Designing a minibinder against adenosine 5'-phosphosulfate reductase

This site on bacterial adenosine 5'-phosphosulfate reductase mixes aromatic, aliphatic and charged side chains across helices and loops. A binder must cover the greasy surfaces without stranding polar groups away from water or a partner. Here a 67-residue minibinder approaches that problem with two of its helices.

Target sequence: MLKELDLTTLNTALSTASPQEVIRWAVDTFGARLAMQSSMQKTACALMHMAAEICPEIEIIFVDTGVHFPETLALRDEYQQRFHLNIRTVAPKLTWEEQFAKYGRHLYLYDDEFDPPGYRECCRLRKEIPFLEAVQGRFDAVIGGLMRAEGGTRSRIDVVSPDPRLPGYKIYPLAHWSEEQVDAYIREHDLPVHPLYAHGYASIGCHTCTTPIREGEPKRAGRWRHIREAHPERYKDGLYCGINLEDRRPRGS

Starting binder: QNYKEQFDFLKFVIKNATPKEKKILAKHYAEIIESMIKKFEEDPSSDSSDLLKLFKEMYEFFLSFLR

In silico complex, binder last:
């Protein structure tokens, strides 16, 4: 059951493969032990459509944090219904009220580096733990939507890499795509996307931690704006939750 | 009605916030709600009038914490 991949050879071969070829390879390699993670962002929309074409039985894990925009939940429902996808919604164990009662504060308002516990603990409780509980021991690989074109810590991701949390592998079929290629795919297939993109949003997460951006701001300027603006020198390159290992900030930097 | 449930949730959040937290929350949601008002005022659909009224009420609610 241990699938020992030669990652150097594999990533060389897959770096020039289409996303569909990567997904086909993943299906052939992992079978029923392959899952997909979806956040309902544009990249996830493209991947879900490719999955519907290739293997609609792939289990798609969507984490309902309890604080998504209503449009995010509606988009999940539209994809499941329109494309007959196998979407499994998982949720944190605590309601927001129970989380507040446990910590005595609204965690997302605080910077974990300067006044812990804060937004990282919120993301751990509401995103990371429900996701890991849904996949750990059940799947040998999980497809995600990260791209090198997103920059920062993502700029060097491989198509396939180890994930010790499964344990197993994570797979990024869009790793080498540009944002323009994603947009072109969405237009070509007339795919639904989050309606707030048309209203000044460029990256969309929980409504607690997402705002529109101003003209000229980076795409993630609306993510955790209240923390990023309180500590601009520390978060000049952006701020992320810890659900993707590639996004985790090195300590002491 | 999902928005009505979301606004009830936000009233819970701000009710249990410190004065400093209330200002952070109010700025954040005032910005979001303003963008939603713009979205629905630009939409030719007439079925958004009750929702737009709800957004305007919540906008004023959050602005009251910033005065």
């Amino acid at each position: 059951m241990l699938k020992e991949l030669d990652l150097t050879t594999l990533n060389t071969a897959l770096s020039t493969a289409s996303p569909q070829e990567v997904i086909r390879w993943a299906v052939d390699t992992f079978g029923a032990r392959l899952a997909m993670q979806s956040s309902m962002q544009k990249t996830a929309c493209a991947l879900m459509h490719m999955a519907a074409e290739i293997c609609p039985e792939i289990e798609i894990i969507f984490v309902d944090t309890g604080v998504h925009f209503p449009e995010t939940l509606a988009l999940r429902d539209e994809y499941q219904q329109r494309f007959h996808l196998n979407i499994r919604t998982v949720a944190p164990k605590l309601t927001w009220e129970e989380q507040f009662a446990k910590y005595g504060r609204h965690l997302y308002l605080y910077d974990d580096e300067f006044d812990p516990p804060g937004y990282r603990e919120c993301c751990r409780l509401r995103k990371e733990i429900p996701f890991l509980e849904a996949v750990q021991g059940r799947f040998d690989a999980v497809i995600g939507g990260l791209m090198r074109a997103e920059g920062g810590t993502r700029s060097r991701i491989d198509v396939v890499s180890p994930d010790p949390r499964l344990p197993g592998y994570k797979i990024y079929p869009l790793a080498h795509w540009s944002e323009e290629q994603v947009d072109a795919y969405i237009r070509e297939h007339d795919l639904p996307v989050h309606p707030l993109y048309a209203h000044g949003y460029a990256s969309i997460g929980c409504h607690t931690c997402t705002t529109p951006i101003r003209e000229g701001e980076p795409k993630r300027a609306g993510r955790w704006r209240h923390i990023r603006e309180a500590h601009p020198e520390r978060y000049k390159d952006g701020l992320y939750c810890g659900i993707n290992l590639e996004d985790r900030r090195p300590r002491g930097s | 009605q999902n928005y009505k449930e979301q606004f009830d949730f936000l009233k819970f959040v701000i009710k249990n916030a410190t004065p400093k937290e209330k200002k952070i929350l109010a700025k954040h949601y005032a910005e979001i709600i303003e963008s939603m008002i713009k979205k629905f005022e630009e939409d030719p659909s007439s079925d958004s009038s009750d929702l737009l009224k709800l957004f305007k009420e919540m906008y004023e609610f959050f602005l009251s914490f910033l005065r």

All structures and outcomes here come from computation, and no affinity has been measured. Each variant is compared with the parent, the best design so far. Mutated residues belong to the binder, and the partners they touch belong to the target.

1. Problem: In helix 1, Phe9 lies against the target's Val67, Trp96 and His207. In helix 2, Glu21 touches Leu109 and hydrogen-bonds to Tyr110. What does F9L+E21P do? Solution: The variant ranks worse and cannot be placed reliably on the target. Leucine gives up a broad ring, while proline removes a hydrogen-bonding side chain and constrains the backbone. Either could be responsible.

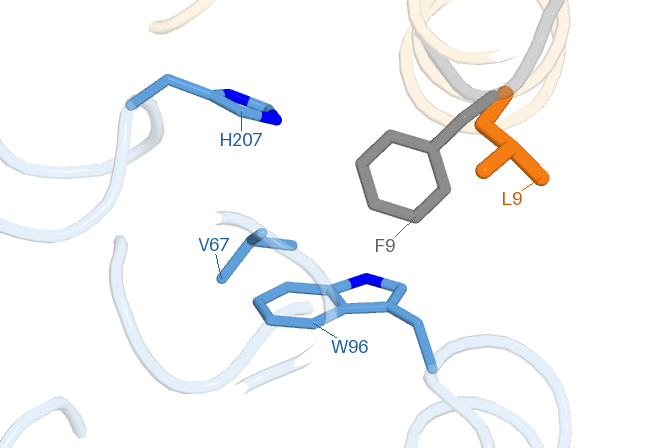
F9L laid onto the parent's pose near Val67, Trp96 and His207, with the old side chain gray, the new one orange and target residues blue. The close-ups each come from a single predicted structure, whose polar contacts are dashed; only those that persist from model to model count as bonds in the text.

2. Problem: Leu25, in helix 2, rests against the target's Tyr108 and Leu109. How does L25K fare? Solution: The modelled interaction gets weaker, and no dependable binding geometry emerges. The likely cost is putting a charge against a largely nonpolar patch.

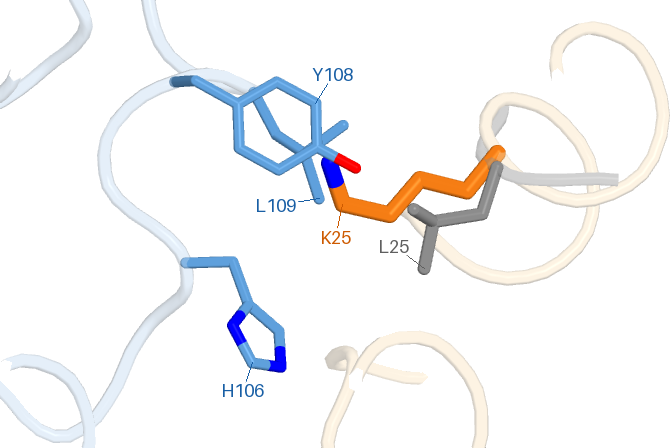
L25K laid onto the parent's pose beside the target's His106, Tyr108 and Leu109.

3. Problem: Ala17, in a loop, grazes the target's His106, while Tyr29 in helix 2 presses against His207 and hydrogen-bonds to it. What follows from A17K+Y29Q? Solution: This variant is expected to be a weaker binder, and its placement is uncertain. Glutamine can hydrogen-bond but lacks tyrosine's reach and ring, a plausible cause, although Lys17 may contribute.

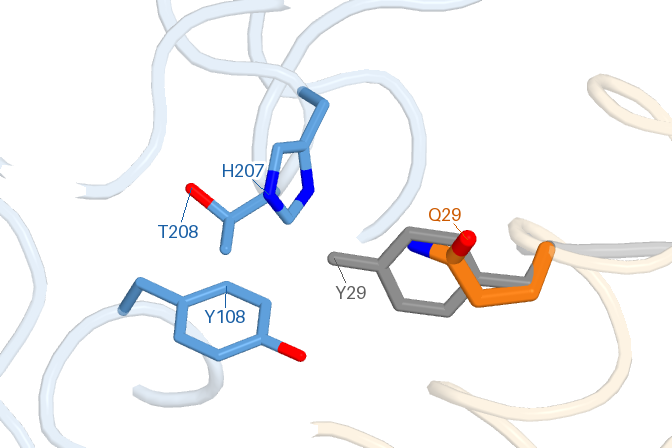
Y29Q laid onto the parent's pose near the target's Tyr108, His207 and Thr208.

4. Problem: Tyr3, early in helix 1, covers the target's Pro70 and Glu71 and hydrogen-bonds to the glutamate. Does Y3H change the ranking? Solution: It ranks about the same, so the parent stays. His3 keeps the hydrogen bond without the packing, suggesting that the larger ring is dispensable.

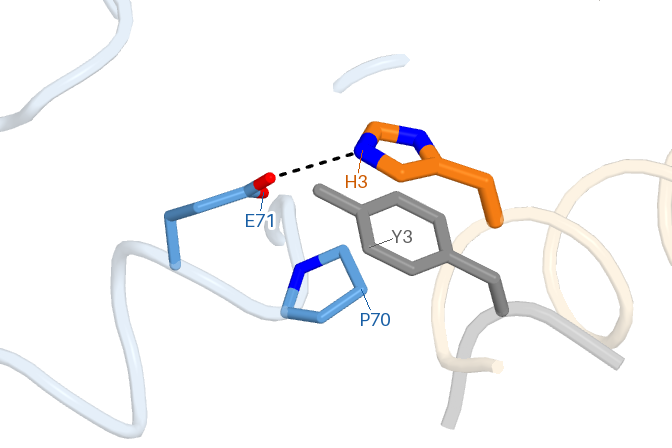
Y3H beside the target's Pro70 and Glu71.

5. Problem: Phe9 meets the target's Val67, Trp96 and His207, and Ile32 in helix 2 touches Thr211. What happens with F9I+I32T? Solution: It ranks worse, with no trustworthy model of the complex. Both mutations shrink nonpolar side chains, which probably leaves the target less well covered, but their effects cannot be separated.

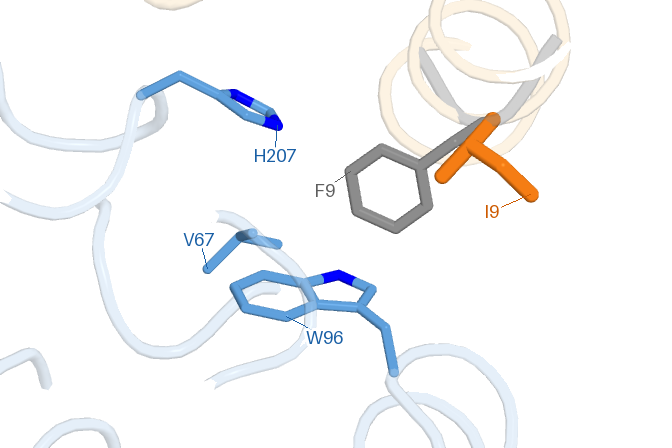
F9I laid onto the parent's pose among the target's Val67, Trp96 and His207.

6. Problem: Tyr3 hydrogen-bonds to the target's Glu71, and Gln6, a helical turn away, touches Pro70 and His207. How does Y3F+Q6D compare? Solution: The modelled interaction gets weaker, and the binder finds no convincing position. Phenylalanine cannot make the hydrogen bond that tyrosine and histidine share, and aspartate brings a short, charged side chain to a packing site. Either may hurt.

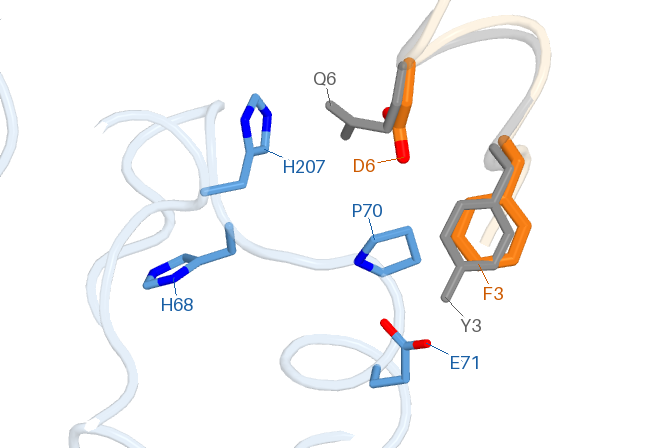
Y3F+Q6D laid onto the parent's pose near the target's His68, Pro70, Glu71 and His207.

7. Problem: Tyr29 engages the target's His207, and Met36, farther along helix 2, leans on Leu196. What comes of Y29W+M36F? Solution: A weaker binder is expected, and the new contacts cannot be assigned with confidence. Tryptophan replaces the tyrosine hydroxyl with a bulkier ring system, and phenylalanine is stiffer than methionine, so either may fit poorly.

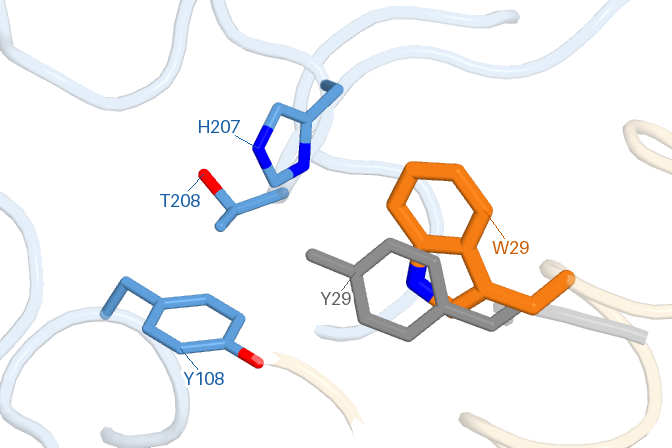
Y29W near the target's Tyr108, His207 and Thr208.

8. Problem: Glu31, in helix 2, only brushes the target's Pro212 and Arg225. What is the effect of E31H? Solution: The ranking is essentially unchanged, and the mutation is not kept. His31 settles against Pro212, but this extra contact apparently brings no net benefit.

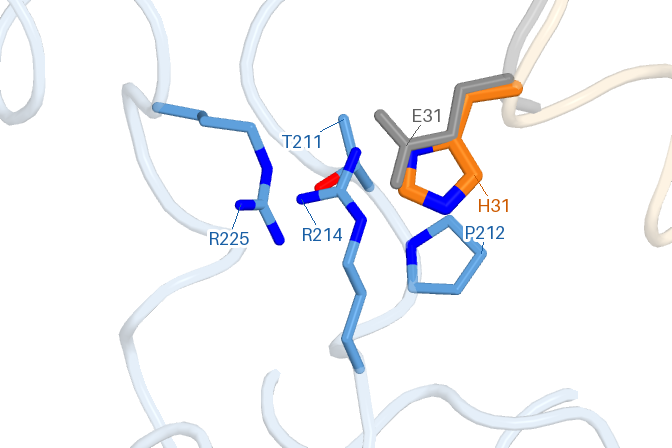
E31H near the target's Thr211, Pro212, Arg214 and Arg225.

9. Problem: Gln6 sits against the target's Pro70 and His207. How does Q6M fare? Solution: The modelled interaction gets much stronger, and this variant becomes the parent. Met6 keeps the His207 contact and lets go of Pro70. Elsewhere, binder Phe12 reaches target Phe100, binder Ile32 reaches Phe69 and binder Ser35 reaches Tyr201, while binder Ile24 leaves Leu109. A flexible, nonpolar side chain probably suits His207 better than an amide or carboxylate, and may help both helices settle.

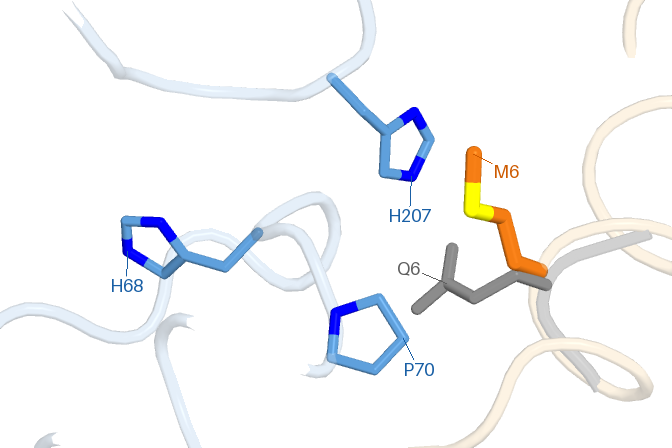
Q6M beside the target's His68, Pro70 and His207.

10. Problem: In this parent, Phe9 touches the target's Thr208 as well as Val67, Trp96 and His207, while Glu21 still meets Leu109 and Tyr110. What does F9V+E21D do? Solution: It ranks worse. Val9 loses Thr208 but keeps the other partners, and binder Leu10 now touches His207. Asp21 leaves Leu109 and Tyr110 to hydrogen-bond with the target's His226. Both replacements may be too short for their original jobs.

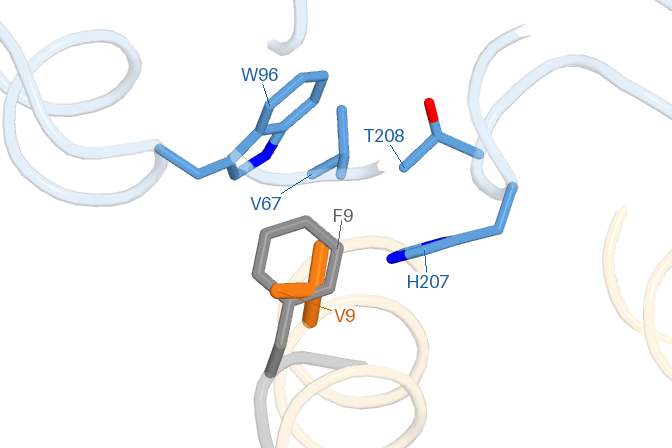
F9V among the target's Val67, Trp96, His207 and Thr208.

11. Problem: Phe9 fills that same patch, and Ser35 in helix 2 lies against the target's Tyr201 and hydrogen-bonds to it. What is expected of F9Q+S35A? Solution: The variant is expected to be a weaker binder. Gln9 only skims its surroundings, Ala35 gives up Tyr201 for a faint touch on Pro212, and binder Phe12 loses Phe100. The missing ring and the missing hydroxyl are both plausible causes.

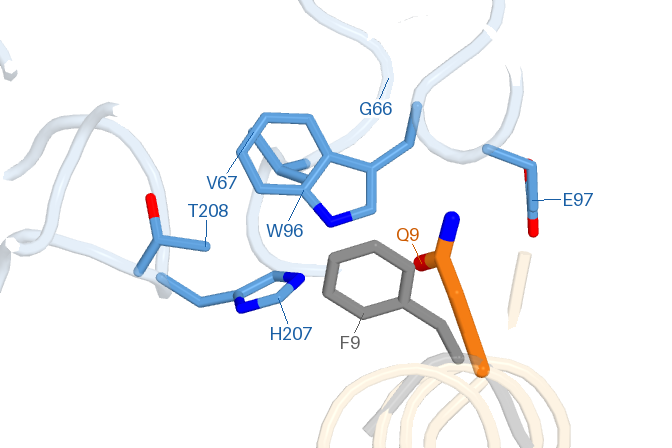
F9Q near the target's Gly66, Val67, Trp96, Glu97, His207 and Thr208.

12. Problem: Asn16, in helix 1, touches the target's Phe100. His28, in helix 2, hydrogen-bonds to the backbone of His207 and Thr208 and lies along Cys209, Thr210 and Thr211. How does N16I+H28N compare? Solution: It ranks far worse. Ile16 keeps Phe100 and adds His106, but Asn28 loses that loop and merely grazes Leu109 and His226. Among other shifts, binder Tyr29 loses its hydrogen bond to His207. Asparagine probably cannot replace the histidine's reach and shape, though H28N is not tested alone.

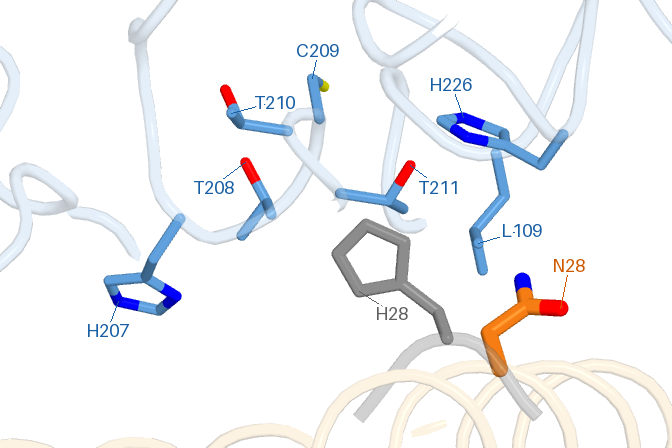
H28N near the target's Leu109, His226 and the loop from His207 to Thr211.

13. Problem: Leu25 contacts the target's Tyr108 and Leu109, and Met36 now contacts Phe69 and Leu196. What follows from L25I+M36L? Solution: The modelled interaction gets stronger, and both mutations pass into the new parent. Ile25 retains only Leu109, and Leu36 lightly touches Glu71 and Leu196, so their own contacts do not explain the gain. Binder His28 adds a hydrogen bond to the backbone of Thr210, hinting that helix 2 seats better. Neither mutation can be credited alone.

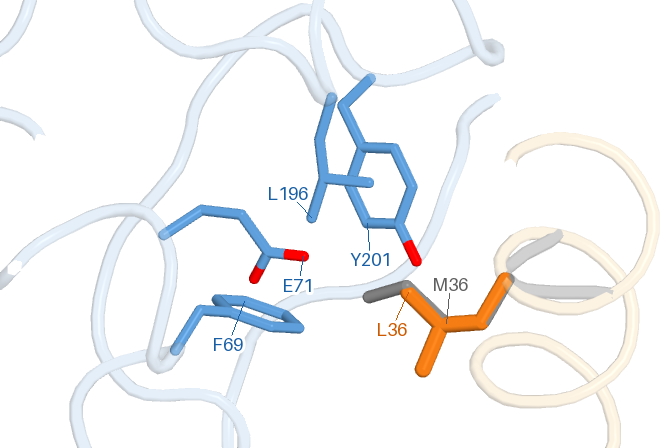
M36L near the target's Phe69, Glu71, Leu196 and Tyr201.

14. Problem: Phe12, in helix 1, lies against the target's Glu97 and Phe100. Lys39, in helix 2, forms a salt bridge with Glu71 and touches Pro195, Leu196 and His199. What does F12W+K39L do? Solution: It ranks about level with the parent, which is retained. Trp12 keeps the same partners, while Leu39 holds only Pro195 and His199. Binder Ile24 and Glu31 gain packing, but binder Phe9 loses Thr208 and binder His28 loses its bond to Thr210. Gains and losses may cancel.

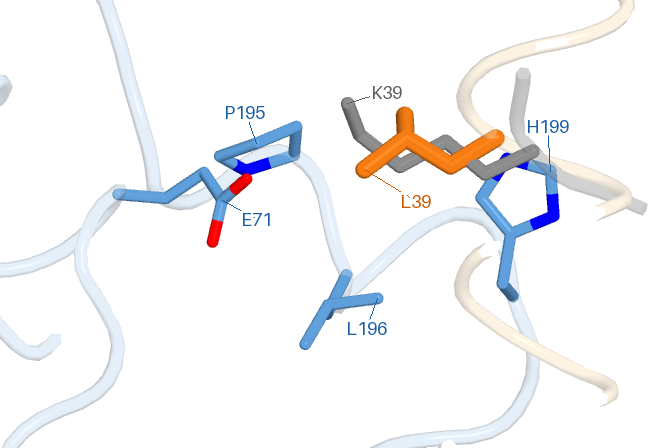
K39L near the target's Glu71, Pro195, Leu196 and His199.

15. Problem: Lys38, in helix 2, has no consistent contact with the target. How does K38S fare? Solution: The modelled interaction hardly changes, and the parent stands. Ser38 just brushes the target's His199, and binder Lys39 slips off Leu196. Position 38 seems peripheral.

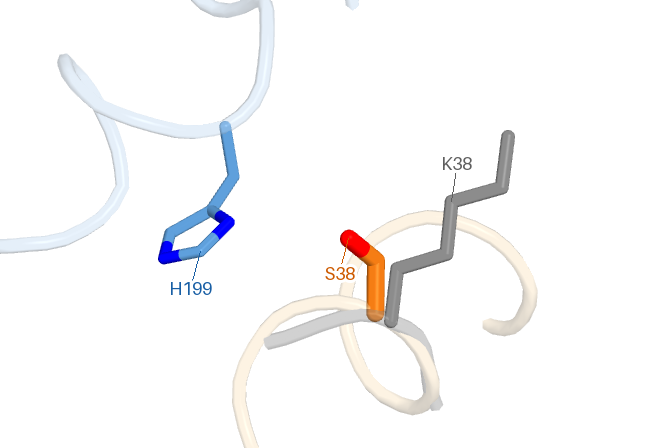
K38S near the target's His199.

The best design overall is variant 13, which carries Q6M+L25I+M36L. It ranks far better than the starting binder, and its interface is predicted with confidence.

Final binder: QNYKEMFDFLKFVIKNATPKEKKIIAKHYAEIIESLIKKFEEDPSSDSSDLLKLFKEMYEFFLSFLR

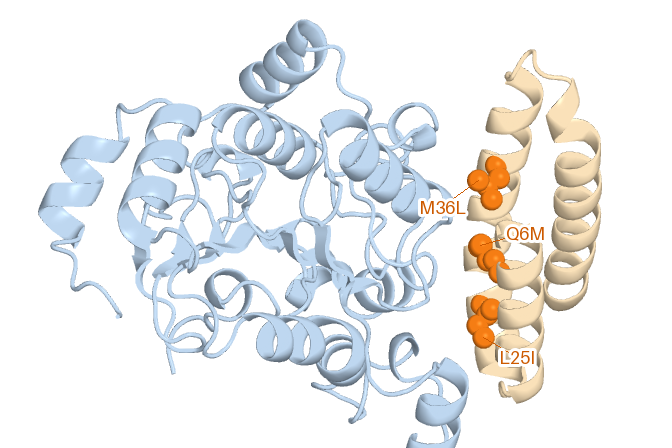
The final complex, with the target pale blue, the binder pale orange and side chains that differ from the start as orange spheres.

The predictions favor a binder that surrounds the target's His207 and the loop following it. That means flexible, nonpolar methionine at binder position 6, the clearest single gain, with phenylalanine at 9, histidine at 28 to bond with the loop backbone, and tyrosine at 29 to engage His207. Support for the last three comes only from paired mutations.

Around that core, the predictions favor a branched nonpolar residue at binder position 25 against target Leu109 and, more tentatively, leucine at 36, a hydrogen-bond donor at 3 for Glu71, glutamate at 21 for Tyr110, isoleucine at 32 for Phe69 and serine at 35 for Tyr201. Binder positions 12, 31, 38 and 39 tolerate the changes tried. The models argue against lysine at 25 and, less directly, against aspartate at 6, smaller residues at 9 or 28, and replacing Tyr29.